The starting design was a 64-residue minibinder whose two helices lay against a largely helical surface of an HD domain-containing protein from a Chloroflexota bacterium. The target sequence may represent a single domain of that protein.

Target sequence: MTVPNGEQAAEVLATIPELELIEDAELRSKVVAAWIRAWEMCGVERLDQAIKLAKPVDDPSIGVLHVRSVIRLTTEAARTLRDVYGVEINVDYVAAGAALHDVCKPVEYTAKHPGTPRGDYVHHAITGAAIALEVGLPIEIVHIVAYHSHFGDSVDRSLEGHLVHALDDLSFDAMIRKHSGLSMRQFIAAHH

Starting design: MSEKEEIKEYLEKQIKLHEWLLEKLEEIEKNGDEKSKKLAKQLRKDAAEDYKIIIKLEELLDEI

Co-folded model of the target and the binder:
């Protein structure tokens, strides 16, 4: 594991200020290291270029806002379930998983399209999960990252994993509506 | 560097990362607590499928 550059760590925290919602400082430091590792793997000049959503929302700044939104949404939802229903849920693990759910997405996108007739692709969720494990994050967070997208619908997600998946989907729907005028269902139907 | 060379470099990074991941998940599956074993077993199965896709993509790239 490469030791994070202090300037890179500061840039990650400035780009995704919601990382401060992770209360455990050691856990937060590992999440920052995971973002730096993903940045390194992508080989991009700017951190926000390591996050990219599908057209028409392929602006890197929009991808960053999506990640920031999911962290806020999931953290508050986790706190609500814990505080109101008394559900056993690890709020920091939810926040960490949300923070990492879309790492390596631009790399997935690049590899998905070269010469493949049907869009075979490297799954960003698996790459992100591998990075999370590599930087020493608990397997529970690795699980959240691995199964946050729709291909995780076939697995028995943890409660933390389900929560991140559900609010990731909601956040993406909101963004698609804002930038395309279509619901997510309409967008998928019109663009597949 | 050409687009083909960039994609190949990326796929080679993915191969190394996936091989490492599969090895570590196997270690957790053998040595972890019961919760960790269950999570690792599930992920190792899915990571193995993703690995096959990476190998397929690299083979297709070499033919182009």
């Amino acid at each position: 594991m490469t030791v994070p550059n202090g300037e890179q760590a500061a840039e990650v925290l400035a780009t995704i200020p919601e990382l401060e919602l992770i209360e455990d400082a050691e856990l937060r430091s590992k999440v920052v290291a995971a973002w730096i590792r993903a940045w390194e793997m992508c080989g991009v000049e700017r951190l926000d270029q390591a996050i990219k959503l599908a057209k028409p929302v392929d602006d890197p700044s929009i991808g960053v806002l999506h990640v920031r939104s999911v962290i806020r949404l999931t953290t508050e939802a986790a706190r609500t379930l814990r505080d109101v229903y008394g559900v056993e849920i690890n709020v920091d693990y939810v926040a960490a998983g949300a923070a990492l759910h879309d790492v390596c997405k631009p790399v997935e996108y690049t590899a998905k399209h070269p010469g493949t007739p049907r869009g075979d692709y490297v799954h960003h969720a698996i790459t992100g999960a591998a990075i999370a494990l590599e930087v020493g994050l608990p397997i529970e967070i690795v699980h959240i990252v691995a199964y946050h997208s729709h291909f995780g619908d076939s697995v028995d997600r943890s409660l933390e994993g389900h929560l991140v998946h559900a609010l990731d989907d909601l956040s993406f729907d909101a963004m698609i509506r804002k930038h395309s005028g279509l619901s997510m269902r309409q967008f998928i139907a019109a663009h597949h | 560097m050409s687009e083909k060379e960039e994609i190949k470099e990326y796929l080679e990074k993915q191969i190394k990362l996936h091989e490492w991941l599969l090895e570590k998940l196997e270690e957790i599956e053998k040595n972890g607590d019961e919760k960790s074993k269950k999570l690792a077993k599930q992920l190792r199965k899915d990571a193995a499928e993703d690995y096959k896709i990476i190998i397929k993509l690299e083979e297709l790239l070499d033919e182009i």

From the binder's first helix, Leu17, Trp20, Leu21 and Ile28 covered a mostly nonpolar strip that included target Met41, Ala130 and Leu133. From the second, Leu39 rested against target Ile139, Glu140 and His143, while Asp46 and Asp50 formed hydrogen bonds with target Tyr147 and the backbone of target His123, respectively. All structures and changes in binding described here were predicted by computer, and none was measured experimentally.

The first candidate, Gln14Asn/Gln42Phe, was disfavored by the calculation relative to the starting design. In the first helix, the shorter Asn14 kept the hydrogen bond to target Thr127 but exchanged contact with target Val122 for Met41. In the second, Phe42 retained a hydrogen bond from its backbone to target Tyr147, yet no longer lay against that ring or Val155. The rigid phenyl group may have fitted less well than a flexible chain, although either substitution could have been responsible.

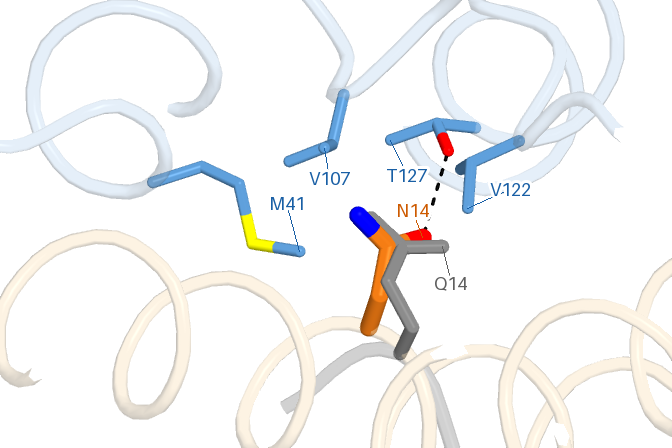
Gln14Asn is shown near target Met41, Val107, Val122 and Thr127, with the old side chain in gray, the new one in orange and target residues in blue. Here and below, any dashes link polar atoms that lie close in one sampled model; only those that persist from model to model count as bonds in the text.

Leu25Ala/Ile28Val was predicted to be strongly deleterious. In the starting design's first helix, Ile28 had rested on target Leu133, and Leu25 had grazed Leu133 and Ile139. The candidate could not be placed reliably on the target, so its contacts were unknown. Shortening both side chains plausibly removed nonpolar bulk needed to cover this patch or to hold the binder's helices together.

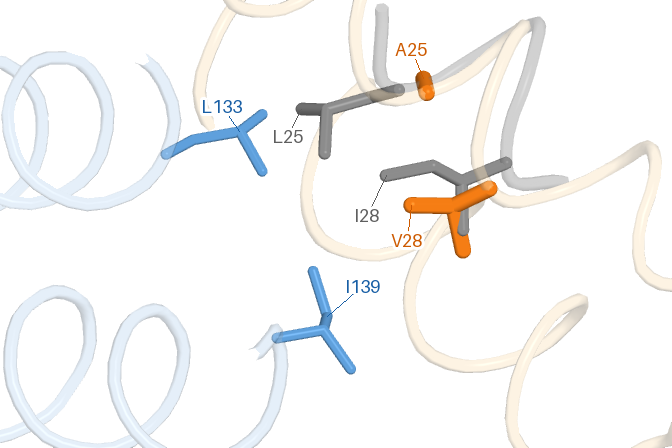
Leu25Ala/Ile28Val is laid onto the earlier design's pose, beside target Leu133 and Ile139.

Asp50Val was predicted to be neutral. The aspartate, in the second helix, had touched target His123 and Ile126 and bonded to the His123 backbone. Valine gave up these interactions and met target Phe151 instead, suggesting that a nonpolar contact could roughly compensate for the polar one. The starting design remained the running best.

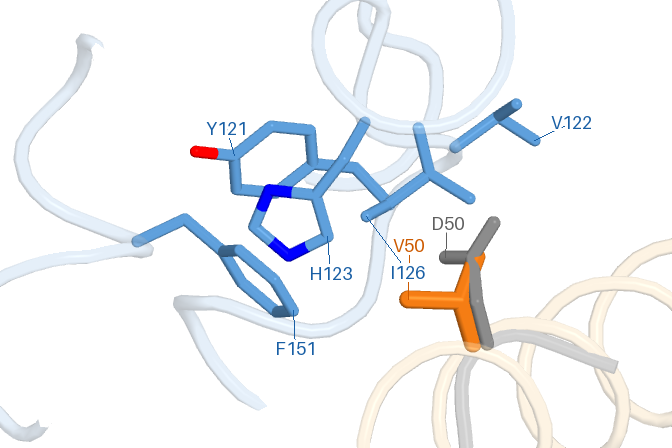
Asp50Val is shown with target Tyr121, Val122, His123, Ile126 and Phe151.

Leu39Tyr was expected to be a stronger binder and became the running best. The tyrosine met the same target residues as the leucine, namely Ile139, Glu140 and His143, so new partners did not explain the gain. A broad ring with a polar tip may simply have suited this mixture of aliphatic, charged and aromatic groups better.

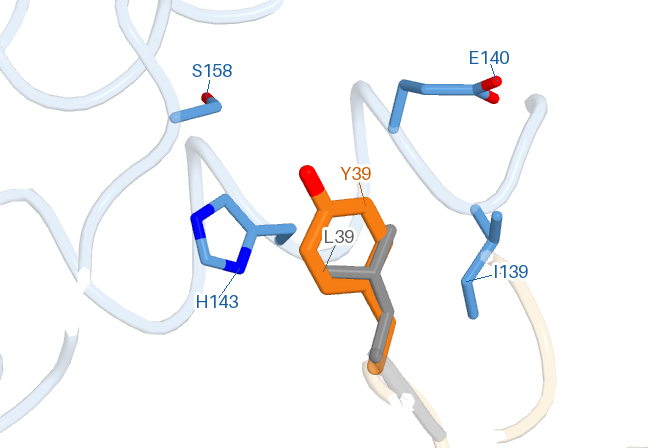
Leu39Tyr is shown with target Ile139, Glu140, His143 and Ser158.

The calculation strongly disfavored Leu43Tyr/Asp46Ile, a pair in the second helix. Leu43 had only skimmed the target, whereas Tyr43 pressed against target Ile126, Ala129, Val142 and Ala146 and bonded to the backbones of Ile126 and Ala130. Ile46 stayed against target Tyr147 and Phe151 and reached Ile126, but could not make the aspartate's hydrogen bond to Tyr147. Binder Asp50 also lost its bond to target His123. Crowding at position 43, the loss of these polar interactions, or both may have outweighed the added contact.

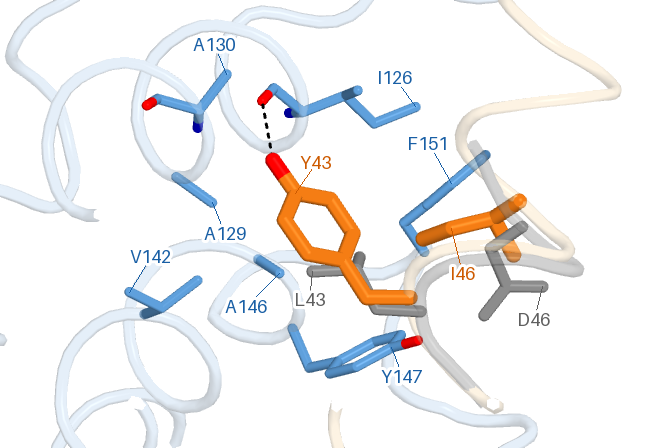
Leu43Tyr/Asp46Ile is shown with target Ile126, Ala129, Ala130, Val142, Ala146, Tyr147 and Phe151.

Leu11Ile/Leu43Arg was predicted to be highly damaging. Both leucines had made only light contact, Leu11 with target Val122 and Leu43 with the hydrophobic surface around target Ala129, Val142 and Ala146. No dependable binding arrangement emerged for the candidate. A long, charged arginine would be costly to bury in such surroundings, though a contribution from the branched isoleucine in the first helix could not be excluded.

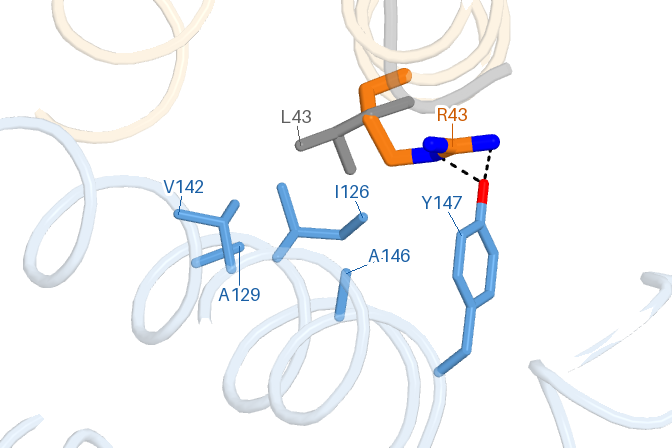
Leu43Arg is shown with target Ile126, Ala129, Val142, Ala146 and Tyr147.

With Tyr39Glu, the design was expected to be a weaker binder than the running best. Glutamate stayed against target Ile139 and His143 and gained a hydrogen bond to the latter, but lost contact with Glu140. Nearby, binder Gln42 lost its interactions with target Tyr147. The new bond probably could not offset removing the ring and placing a negative charge near an acidic target residue.

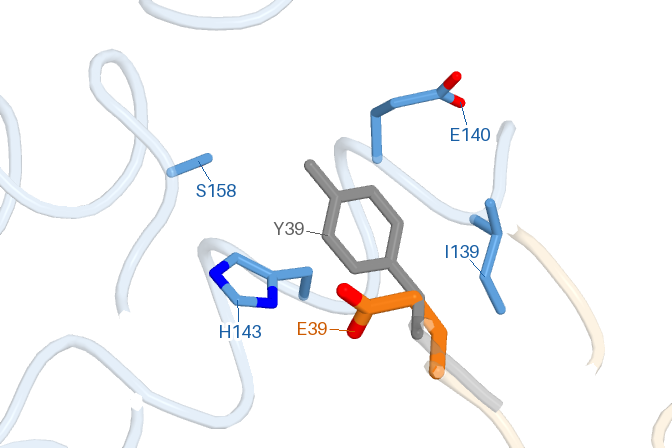
Tyr39Glu is shown with target Ile139, Glu140, His143 and Ser158.

His18Trp/Tyr39Asn was heavily disfavored by the calculation. His18, in the first helix, had lain against target Ile126, and Tyr39 had spanned target Ile139, Glu140 and His143. The candidate's position on the target was too uncertain to assign new contacts. A small, polar asparagine would cover less surface than tyrosine, and tryptophan may have been too large for its site, but the two effects could not be separated.

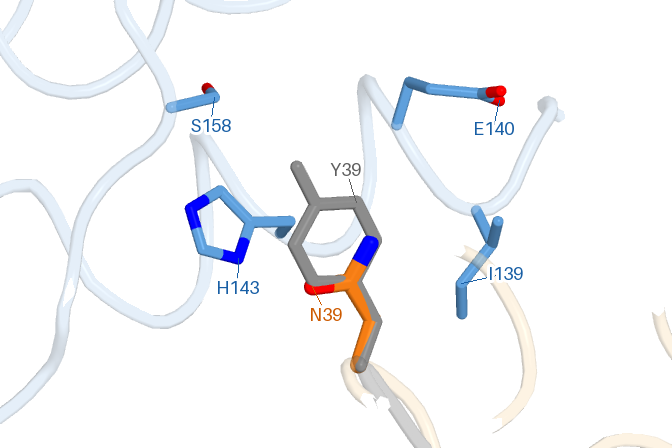
Tyr39Asn is shown with target Ile139, Glu140, His143 and Ser158.

Leu21Phe/Leu57Asn was predicted to be beneficial, and both substitutions were carried forward with Tyr39. Leu21 had reached only target Ala130, while Phe21 extended from the first helix to Ile126, Ala129, Leu133 and Val142 as well. Late in the second helix, Asn57 touched target Thr116 in place of Asp120 and Tyr121. Binder Ile28 also gained contact with target Ile139. The small target alanines appeared to leave a hydrophobic hollow that the ring filled, a plausible source of the gain, although Phe21 was not tested alone.

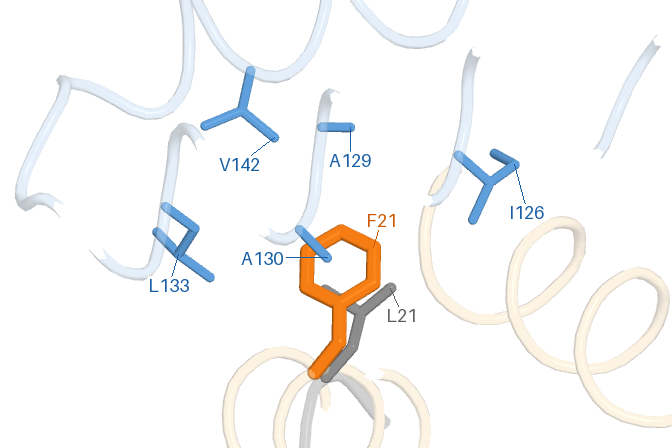
Leu21Phe is shown with target Ile126, Ala129, Ala130, Leu133 and Val142.

Lys35Arg/Leu60Gln left predicted binding essentially unchanged and was not retained. Arg35, early in the second helix, preserved the lysine's salt bridge with target Glu140, consistent with either positive side chain serving there. Near the binder's C-terminus, Leu60 had lacked a consistent target partner, and Gln60 merely brushed target His113.

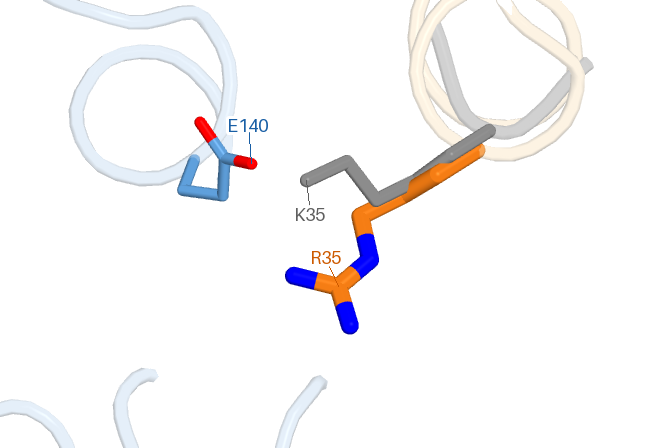
Lys35Arg is shown with target Glu140.

Phe21Leu/Ser36Arg was predicted to be deleterious. The restored leucine again reached only target Ala130, vacating the rest of the hollow. In the second helix, Arg36 leaned on target Ile139, which the serine had scarcely reached, while binder Leu43 lost contact with that residue. Because Asn57 was still present, the result supported a role for the phenylalanine, although the arginine might have carried its own cost.

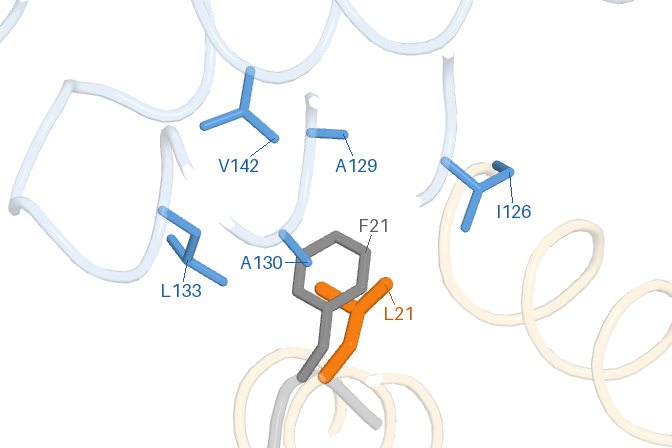
Phe21Leu is shown with target Ile126, Ala129, Ala130, Leu133 and Val142.

Trp20His/Gln42Met was predicted to be tolerated, without advantage, and the running best stood. His20 kept the tryptophan's contact with target Glu134 but not Leu133, which binder Lys24 and Leu25 now touched, perhaps in compensation. Met42 reproduced the glutamine's contacts with target Tyr147 and Val155, including the hydrogen bond made through the binder's backbone. A flexible chain therefore seemed sufficient at position 42, with or without an amide.

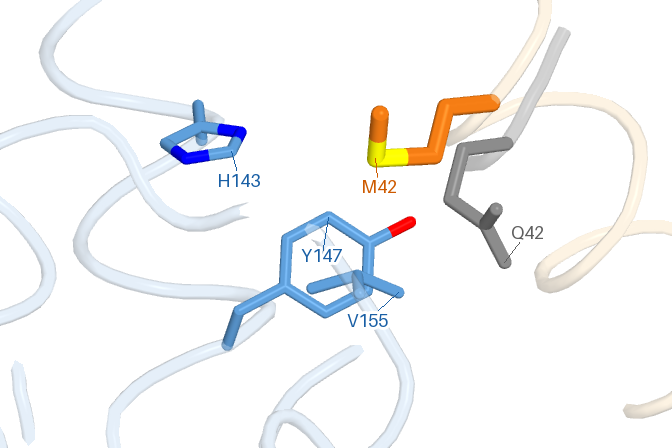
Gln42Met is shown with target His143, Tyr147 and Val155.

The calculation favored Gln14Glu/His18Tyr, which became the new running best. Glu14 lost the glutamine's hydrogen bond to target Thr127 and sat only loosely near it and Met41. One helical turn away, Tyr18 kept the histidine's contact with target Ile126, extended to Thr127, and bonded to both its side chain and its backbone. Binder Lys38 also formed a salt bridge with target Asp156. The tyrosine's reach and hydroxyl group apparently let it take over the pairing with Thr127, though the gain could be assigned only to the two substitutions together.

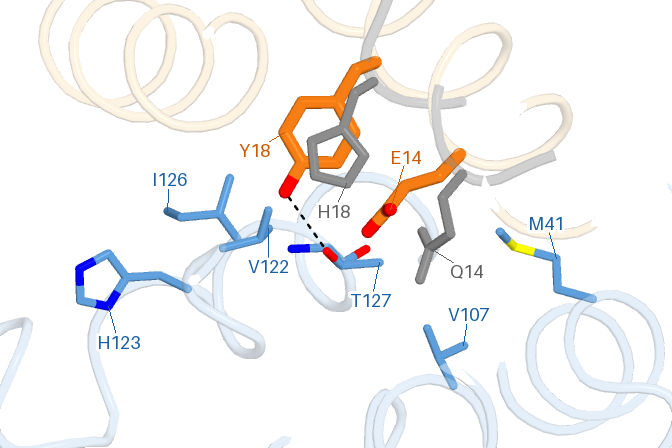
Gln14Glu/His18Tyr is shown with target Met41, Val107, Val122, His123, Ile126 and Thr127.

Leu43Tyr/Ile53His was expected to be a weaker binder. Leu43 had by then settled against target Ile139 and Tyr147. The tyrosine added Val142, His143 and Ala146 and bonded to the backbones of Ile139 and His143. Farther along the second helix, His53 bonded to target Asp120 and touched Tyr121, where the isoleucine had held no stable contact. However, binder Phe21 lost target Val142, and binder Ile28 lost target Ile139. As with the earlier Tyr43 candidate, the larger ring may have disturbed neighboring interactions, though it again came with a second substitution.

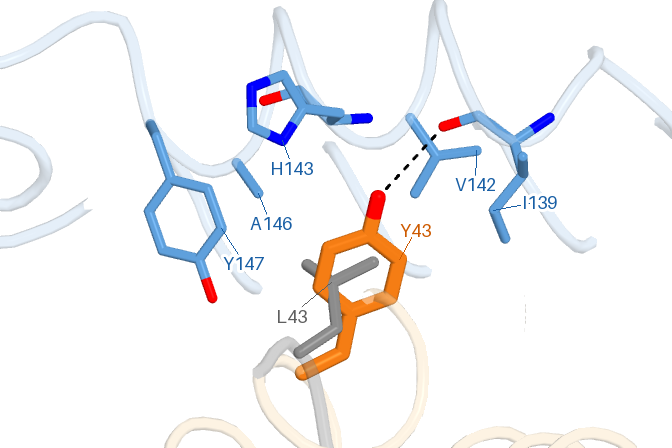
Leu43Tyr is shown with target Ile139, Val142, His143, Ala146 and Tyr147.

Lys13Ala/Asp62Ala was predicted to be neutral and was not carried forward. In the first helix, alanine retained just a trace of the lysine's contact with target Met41, and position 62 stayed clear of the target with either residue. The bond between binder Asp50 and target His123 also disappeared, again without an evident net cost.

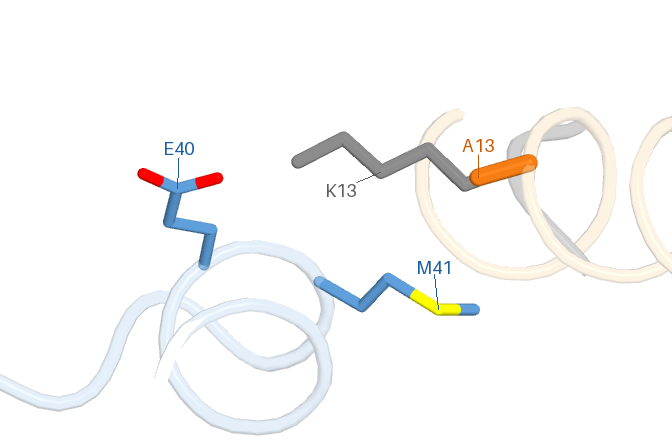
Lys13Ala is shown with target Glu40 and Met41.

The best design overall was thus Gln14Glu/His18Tyr/Leu21Phe/Leu39Tyr/Leu57Asn. It was predicted to bind far better than the starting design, and its interface was modelled with confidence.

Final design: MSEKEEIKEYLEKEIKLYEWFLEKLEEIEKNGDEKSKKYAKQLRKDAAEDYKIIIKNEELLDEI

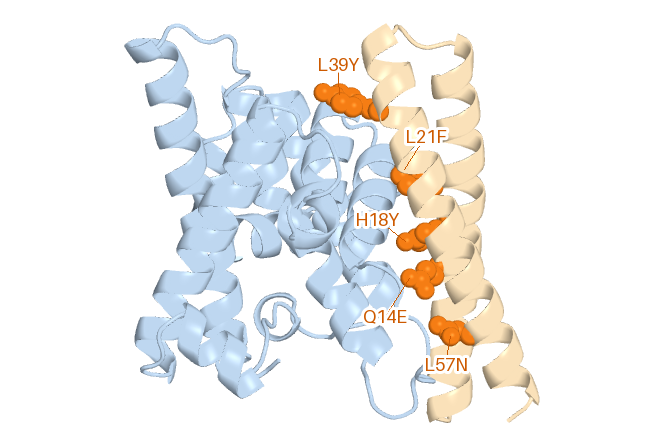
The whole final complex is shown with the target in pale blue, the binder in pale orange and the side chains that differ from the start as orange spheres.

Taken together, the predictions favored a binder with three well-placed aromatic side chains: tyrosine at position 39 across target Ile139, Glu140 and His143, phenylalanine at 21 in the hollow by target Ala129, Ala130, Leu133 and Val142, and tyrosine at 18 bonded to target Thr127. Only the first was established by a single substitution. Around them, the favored designs kept sizeable aliphatic residues at 17, 25, 28 and 43, a positive charge at 35 facing target Glu140, a flexible chain at 42, and an aspartate at 46 bonded to target Tyr147. Binder positions 13, 20, 50, 60 and 62 appeared more permissive.

The calculation argued against glutamate at 39 and, on the evidence of paired substitutions, against asparagine at 39, tryptophan at 18, phenylalanine at 42, tyrosine or arginine at 43, isoleucine at 46, and shortening 25 and 28 together. Added contacts and hydrogen bonds were not enough in themselves, and larger side chains seemed to be favored where the target had room for them without displacing their neighbors.